# A minibinder against a killer toxin-like β/γ-crystallin domain

The surface covered by the binder comprised an exposed β-strand, a neighbouring patch of aromatic and aliphatic side chains, and part of the glycine- and alanine-rich N-terminal segment. It belonged to a Streptomyces killer toxin-like β/γ-crystallin domain-containing protein from Pseudonocardiaceae. All structures and effects described here came from computation, and none was measured experimentally.

Target sequence: MRKTNSGRMARAAGVVGALGVALTLTTTGMAQAATPGHLTICNHQGSSVTVKFPGRGGLSYSPGMGPTCTTFNSAGQGNERIDVFAGGRFLGSSIYNGQRGTEVHVVPGPSFYVS

Starting binder, 74 residues: MKKFLAEYAEKDPKTGKDIYDFYEVVGSERRLVAEGTLLSPTELEVVFEDGATIRFNIKSMKDAIRLMEELSQQ

Backbone model:
Amino acid sequence: MRKTNSGRMARAAGVVGALGVALTLTTTGMAQAATPGHLTICNHQGSSVTVKFPGRGGLSYSPGMGPTCTTFNSAGQGNERIDVFAGGRFLGSSIYNGQRGTEVHVVPGPSFYVS
Amino acid sequence: MKKFLAEYAEKDPKTGKDIYDFYEVVGSERRLVAEGTLLSPTELEVVFEDGATIRFNIKSMKDAIRLMEELSQQ
């Protein structure tokens, strides 16, 4: 019996255990901004969203399209520039605050705000 | 501390890019948690079951594992 070597067809459960704080991933609306090292991305529109950290060698985070908000462990303790994209289009830059955590909300337009 | 493994899976026939399976090691077992694609020799895209995606620069797959483990420590 030959086993396939394609891991793409045998995907396991999600990344909840890998991210440690994934319990906030399913909240609709506002996530807590007081969680250090967290980046929460809330997509309130229909195209994909990406947040990029240009100072981290091109590290980027894109939420899945199912949940309204996804929280990532992005680490860092200080302020860093982030660049926000929707559907591949650059929307603008803002600041990630690692000491508080940061929420990025992408809304129809498209446009975004940070809290 | 969470531990990860990456195992070569295949070259994607549509793009020609190498695909890796990422596992979390739990005790004596391992659990598939994500699929990684080498977009270039230095750029990895990791996709999780829910579609969440992280892209980052790496020097090797060993470096990719270290970065994944660092991110899981938050």
């Amino acid at each position: 019996m030959r086993k396939t070597n394609s891991g793409r067809m045998a995907r396991a459960a999600g990344v909840v255990g890998a991210l440690g704080v994934a319990l906030t991933l399913t909240t609709t609306g506002m996530a807590q901004a007081a969680t250090p090292g967290h980046l929460t991305i809330c997509n309130h529109q229909g195209s994909s969203v990406t947040v990029k950290f240009p100072g981290r060698g091109g590290l980027s985070y894109s939420p899945g399209m199912g949940p309204t908000c996804t929280t990532f462990n992005s680490a860092g303790q200080g302020n860093e520039r982030i660049d926000v994209f929707a559907g591949g289009r650059f929307l603008g830059s803002s600041i990630y605050n690692g000491q508080r955590g940061t929420e990025v909300h992408v809304v129809p337009g498209p446009s975004f705000y940070v809290s | 501390m969470k531990k990860f493994l990456a195992e070569y899976a295949e070259k994607d026939p549509k793009t020609g890019k190498d695909i890796y399976d990422f596992y979390e090691v739990v005790g004596s077992e391992r659990r598939l948690v994500a699929e990684g694609t080498l977009l270039s020799p230095t750029e990895l895209e990791v996709v999780f079951e829910d579609g969440a995606t992280i892209r980052f620069n790496i020097k090797s797959m060993k470096d990719a594992i270290r970065l994944m483990e660092e991110l899981s420590q938050q």

The binder's fifth strand paired with the target's strand at Ser60 and Ser62. Every substitution was made in the binder and compared with the baseline, the best design up to that point.

## 1. Gln74Leu

The binder's C-terminal Gln74 rested against target Ala75. With leucine there, predicted binding was essentially unchanged, and the baseline stood. The pose shifted and Leu74 met target Gly37, apparently exchanging one peripheral contact for another.

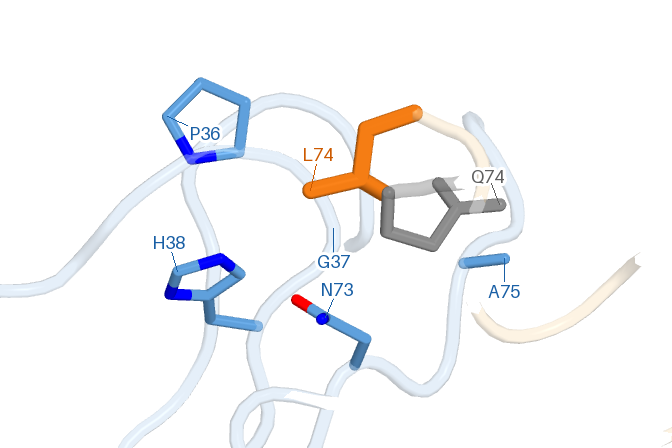
Gln74Leu near target Gly37 and Ala75, with the old binder overlaid on the new pose (old side chain gray, new orange, target residues blue). Only one of the repeated predictions is pictured each time, with dashes for its possible hydrogen bonds; the discussion ignores those that don't recur across predictions.

## 2. Arg31Val

Arg31, in the third strand, had no lasting contact with the target. The valine design ranked better and became the baseline. In a shifted pose, Val31 lay against target Leu19, and binder Phe4 reached target Ala22. A compact, strand-favouring hydrophobic residue probably suited this nonpolar segment better than a long, charged one.

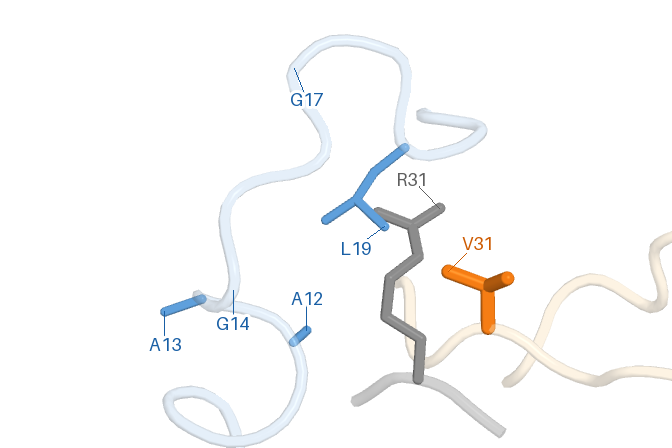
Arg31Val beside target Gly17 and Leu19.

## 3. Val33Glu

Val33, further along that strand, packed against target Gly20. Glutamate lowered predicted affinity and was discarded. Glu33 touched target Gly17 and Ala18, hydrogen-bonding to the latter's backbone, but the pose moved and binder contacts with target Ala22 and Leu23 disappeared. The new bond may not have repaid the lost packing and the cost of desolvating a carboxylate.

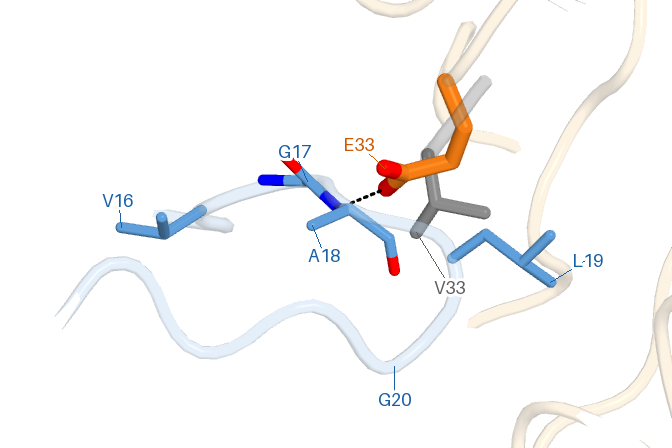
Val33Glu with target Gly17, Ala18 and Gly20.

## 4. Arg55Ile

Arg55, in the fifth strand, formed a main-chain hydrogen bond with target Ser60. The isoleucine design ranked far worse and was rejected. No reliable binding geometry emerged. Isoleucine can form the same backbone bond, so the known contacts did not explain the loss.

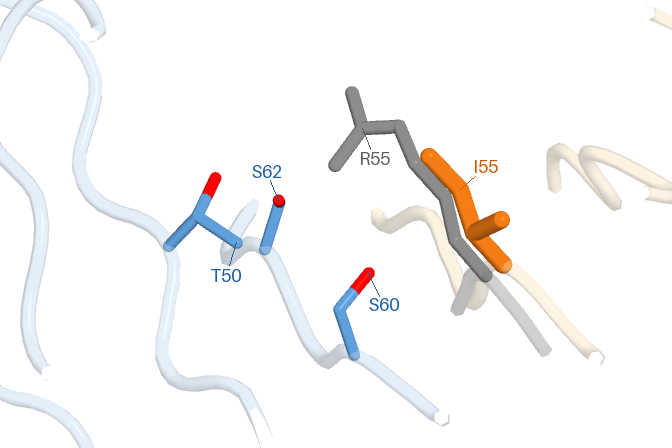
Arg55Ile near target Ser60 and Ser62.

## 5. Leu71Ile

Leu71, in the binder's helix, packed against target Leu59 and Ser74. Predicted binding was much weaker with its isomer, so leucine stayed. Ile71 only grazed target Tyr61 and Asn73, and binder Met68 lost target Leu23. Hydrophobicity alone was evidently insufficient: branching nearer the backbone probably spoiled the fit.

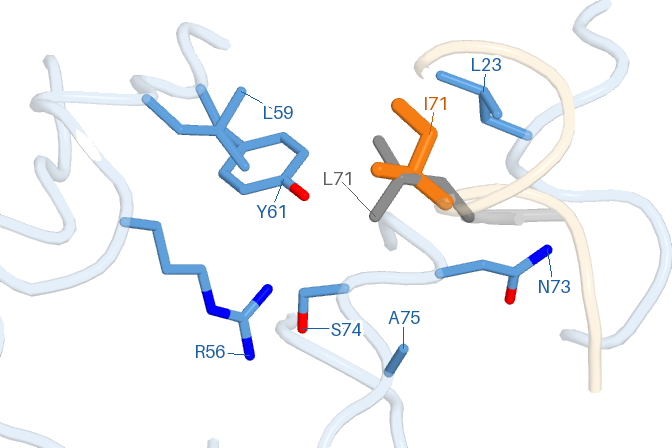
Leu71Ile among target Leu59, Tyr61, Asn73 and Ser74.

## 6. Phe4Tyr and Phe22Trp

Phe4, in the first strand, touched target Ala22, while Phe22, in the second, had no steady partner. The double substitution was predicted to bind better and became the baseline. Neither new ring held a target contact. Binder Phe48 gained target Val21, while contacts with target Ala22 and Leu23 were lost. The benefit was perhaps indirect and could not be assigned to either substitution.

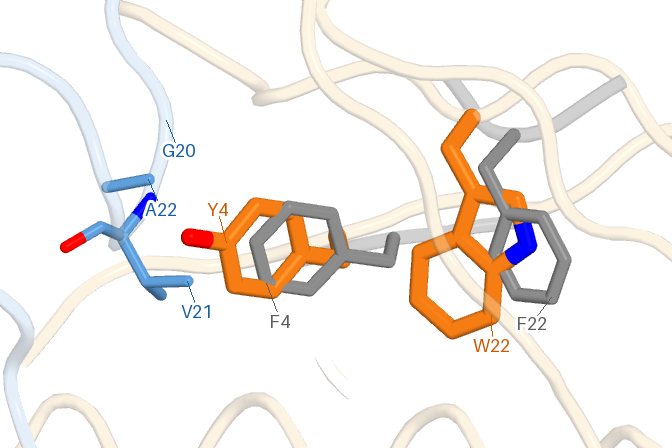
Phe4Tyr and Phe22Trp with target Gly20, Val21 and Ala22.

## 7. Glu49Asp and Leu71Lys

Loop residue Glu49 brushed target Met9 and Val16, and Leu71 lay on target Leu59 and Ser74. This design ranked far worse and was dropped. The pose shifted, with Asp49 barely reaching Met9. Lys71 kept Leu59 but brought its positive charge close to target Arg56. Repulsion and poorer packing were plausible causes, although the two substitutions were not separated.

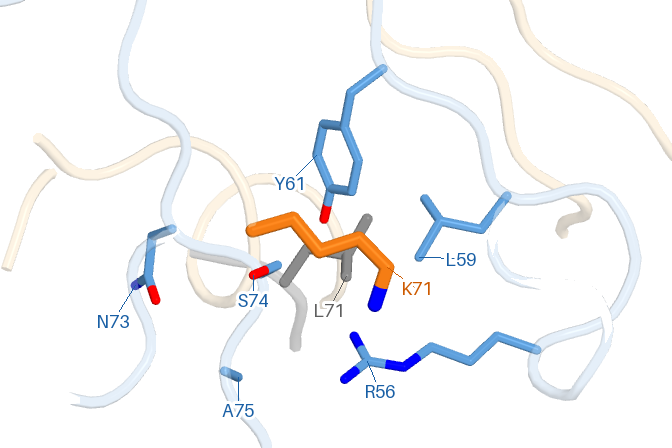
Leu71Lys near target Arg56, Leu59 and Ser74.

## 8. Ala34Gly and Phe48Asp

Ala34, in the third strand, skimmed target Met9; Phe48, in the fourth, packed against target Val21 and Ala22. Predicted affinity was higher, and both substitutions entered the baseline. Gly34 made no persistent contact, but in a shifted pose Asp48 and binder Val46 and Ile54 gathered around target Leu19. Removing bulk may have let that leucine settle against the sheet, though neither change was tested alone.

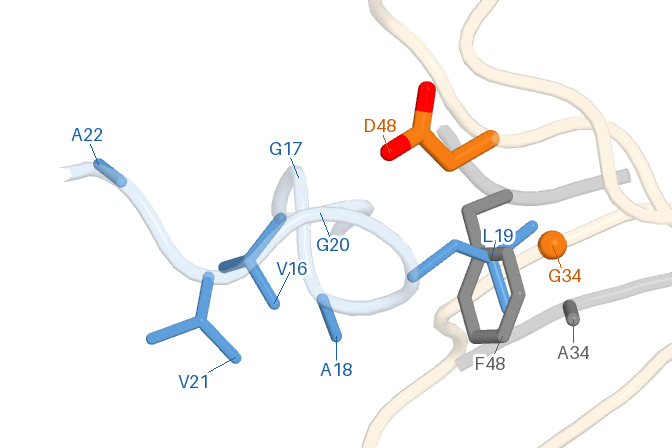
Phe48Asp and Ala34Gly with target Leu19, Val21 and Ala22.

## 9. Val33Ala and Gln73Glu

Val33 now rested on target Ala18, and Gln73, near the C-terminus, lightly touched target Ala75. The design ranked about level with the baseline, which was retained. Both contacts persisted, suggesting that a methyl group sufficed at position 33 and that the tail tolerated a charge.

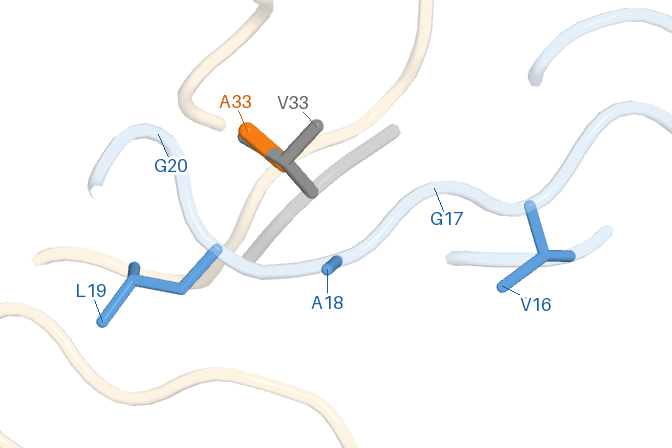
Val33Ala beside target Ala18 and Leu19.

## 10. Lys14Glu and Leu71His

Lys14 sat in a loop without a regular target partner, whereas Leu71 contacted target Leu59 and Ser74. The pair was predicted to bind much worse and was set aside. Glu14 also lacked a partner, and His71 packed against target Arg56 and Leu59. Binder Asp50 gained a backbone hydrogen bond with target Met65, to no net benefit. A flat, polar ring was probably a poor replacement for leucine, though Glu14 may have contributed.

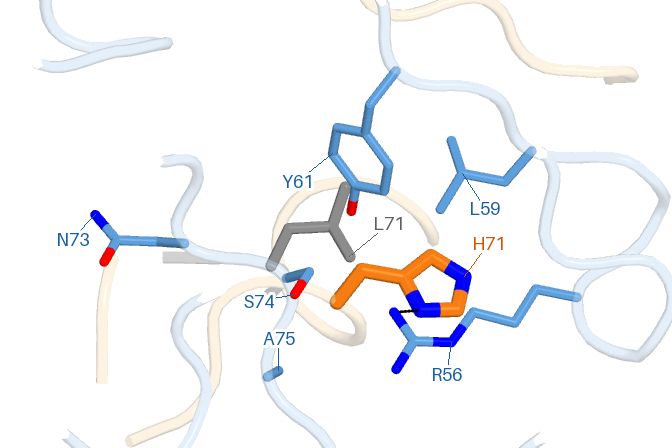
Leu71His near target Arg56, Leu59 and Ser74.

## 11. Glu24Ala and Ala52Pro

Glu24, in the second strand, had no stable target contact; Ala52, in the fifth, packed against target Phe72. Predicted binding was far weaker, and neither change was kept. Ala24 grazed target Val21, while Pro52 touched target Thr24, Gly64, Thr70 and Phe72. Despite this wider contact, the larger residue may have crowded the paired strands, with proline's constrained backbone a possible further burden.

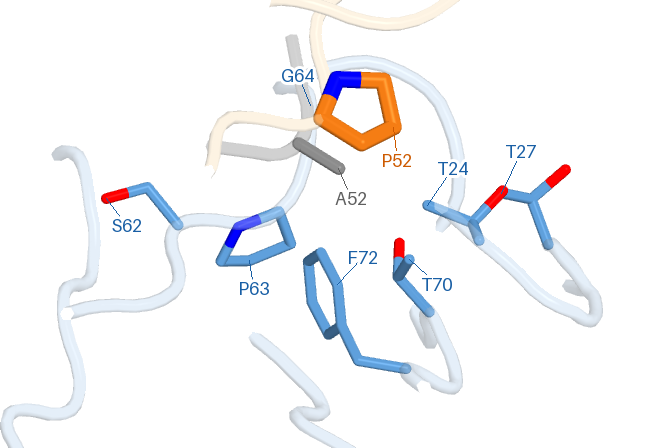
Ala52Pro among target Thr24, Gly64, Thr70 and Phe72.

## 12. Tyr23Ile and Ala52Val

Tyr23, in the second strand, did not consistently touch the target, and Ala52 lay against target Phe72. The combination ranked far below the baseline and was abandoned. Ile23 found no partner, while Val52 contacted target Leu19, Thr70 and Phe72. Crowding at position 52 was again plausible, but so was an effect of Ile23 on the binder's fold.

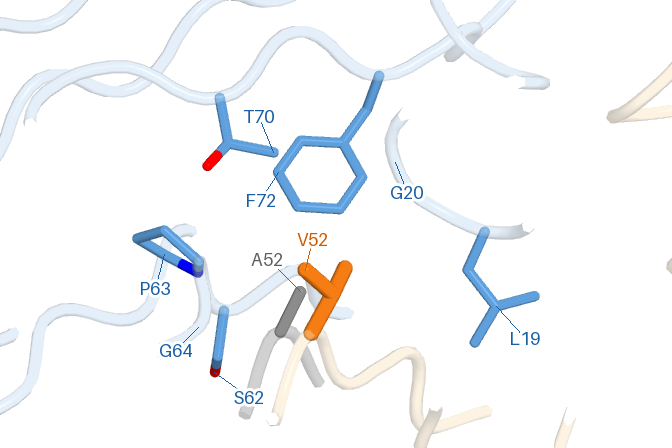
Ala52Val with target Leu19, Thr70 and Phe72.

## 13. Asp48Phe and Leu71Asn

Asp48 adjoined target Leu19, and Leu71 covered target Leu59 and Ser74. Predicted affinity fell sharply, leaving the baseline in place. The pose moved, the restored Phe48 had no steady contact, and binder Val46 and Ile54 lost Leu19. Asn71 kept Leu59 and hydrogen-bonded to target Arg56, apparently too little to offset disturbed packing at both sites.

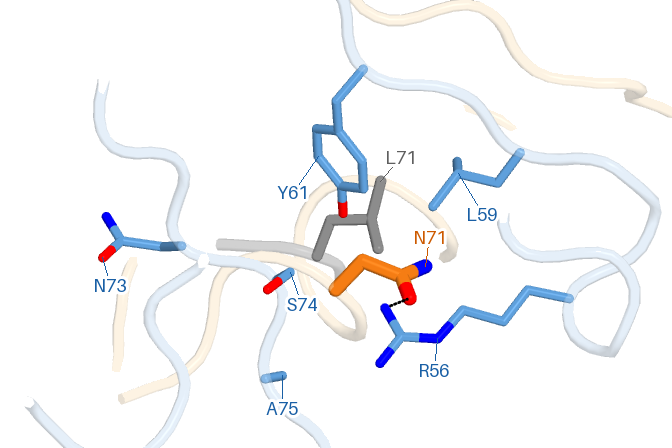
Leu71Asn near target Arg56 and Leu59.

## 14. Glu49Ile

Glu49 made only glancing contact with target Val15. Isoleucine left predicted affinity about the same and was not adopted. Ile49 packed against Val15, while binder Glu10 gave up its salt bridge with target Arg8 and touched target Arg2. The gains and loss may have cancelled.

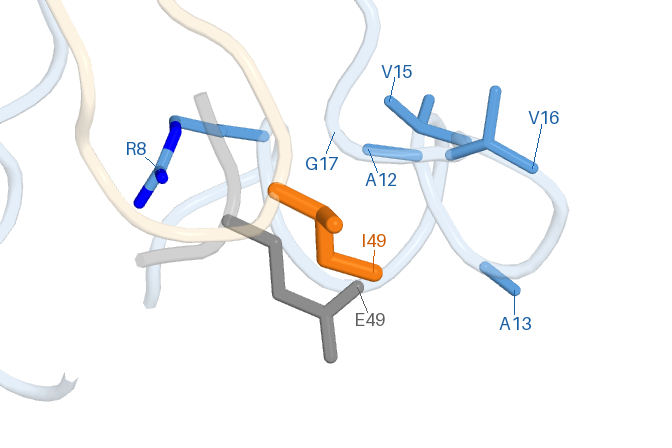
Glu49Ile with target Arg8 and Val15.

## 15. Ala52Val

Ala52, next to target Phe72, was this time replaced on its own. The design was predicted to bind far worse, so alanine remained. Val52 still touched Phe72, but binder Ile54 lost that ring, Leu71 lost target Ser74, and Val33 lost target Ala18. New contacts with target Gly20 and Val21 did not compensate. Valine alone thus sufficed for a large predicted loss, probably because its bulk displaced neighbouring contacts.

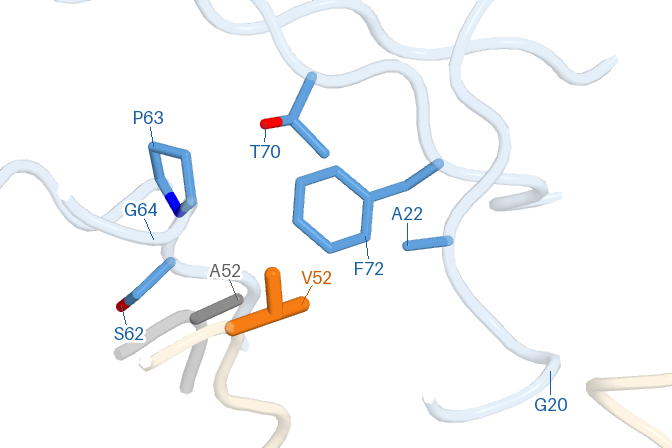
Ala52Val near target Ser62, Thr70 and Phe72.

## 16. Leu32Ile and Ile54Asn

Leu32, in the third strand, packed against target Arg11, and Ile54, in the fifth, against target Leu19, Tyr61 and Phe72. The design ranked much worse and was rejected. Its complex could not be modelled with confidence. A polar amide in the hydrophobic centre was the likelier cause, although Ile32 could not be excluded.

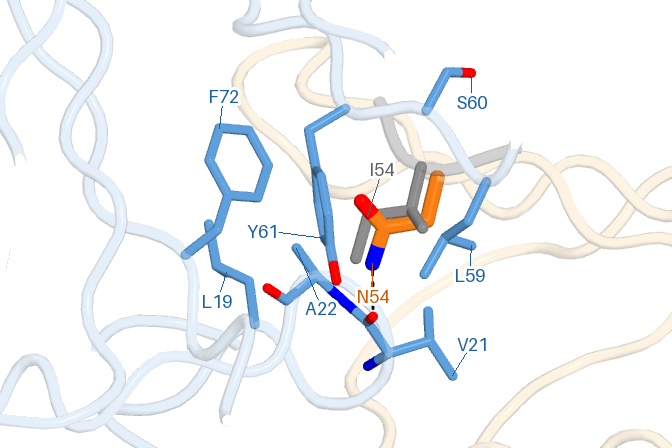
Ile54Asn among target Leu19, Tyr61 and Phe72.

## 17. Tyr23Phe and Arg30Lys

Neither Tyr23, in the second strand, nor Arg30, in the third, engaged the target steadily. Predicted binding was comparable, and the baseline was kept. Neither replacement acquired a partner, as might be expected of conservative changes outside the interface.

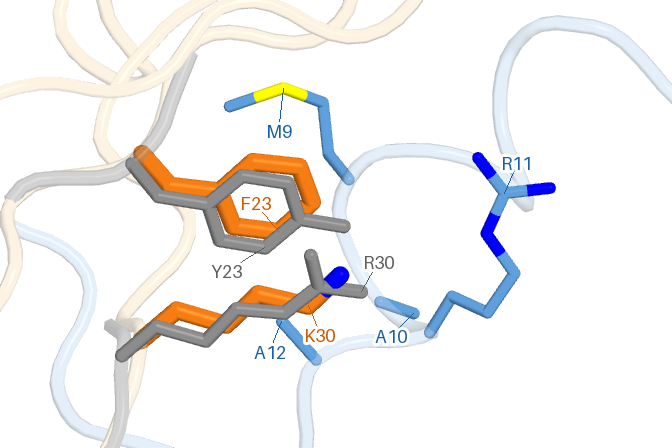
Tyr23Phe and Arg30Lys with target Met9 to Ala12.

## What the target favoured

Design 8 was the best overall, carrying Phe4Tyr, Phe22Trp, Arg31Val, Ala34Gly and Phe48Asp. It ranked far better than the starting binder, and its interface was predicted with confidence.

Final binder: MKKYLAEYAEKDPKTGKDIYDWYEVVGSERVLVGEGTLLSPTELEVVDEDGATIRFNIKSMKDAIRLMEELSQQ

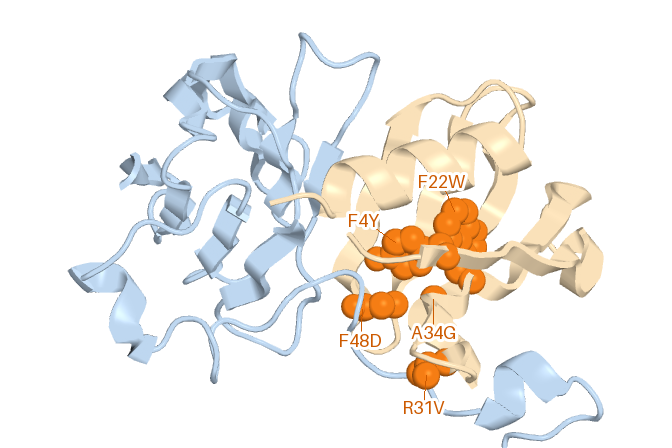
The final complex, with the target pale blue, the binder pale orange and side chains that differ from the start as orange spheres.

The predictions favoured a paired strand flanked by closely fitted hydrophobic side chains. Binder Thr53 and Arg55 made main-chain bonds with target Ser62 and Ser60, and Asn57 bonded to the backbone of target Gly57. Binder position 52 was best served by a small alanine against target Phe72, and position 54 by a nonpolar isoleucine among target Leu19, Tyr61 and Phe72. Binder Phe56 and Leu71 covered target Leu59, and every design replacing Leu71 ranked far worse.

Along the target's N-terminal segment, the preferred arrangement had a small nonpolar binder residue at position 33 against Ala18, and binder Val46 and Asp48 around Leu19. Binder Leu32 lay on target Arg11, while the acidic Glu10 and Asp21 formed salt bridges with target Arg8.

The predictions argued against enlarging Ala52, putting glutamate at position 33 or isoleucine at 55, and introducing polar residues at 54 or 71. Additional contacts were no advantage when they came at the expense of this central packing.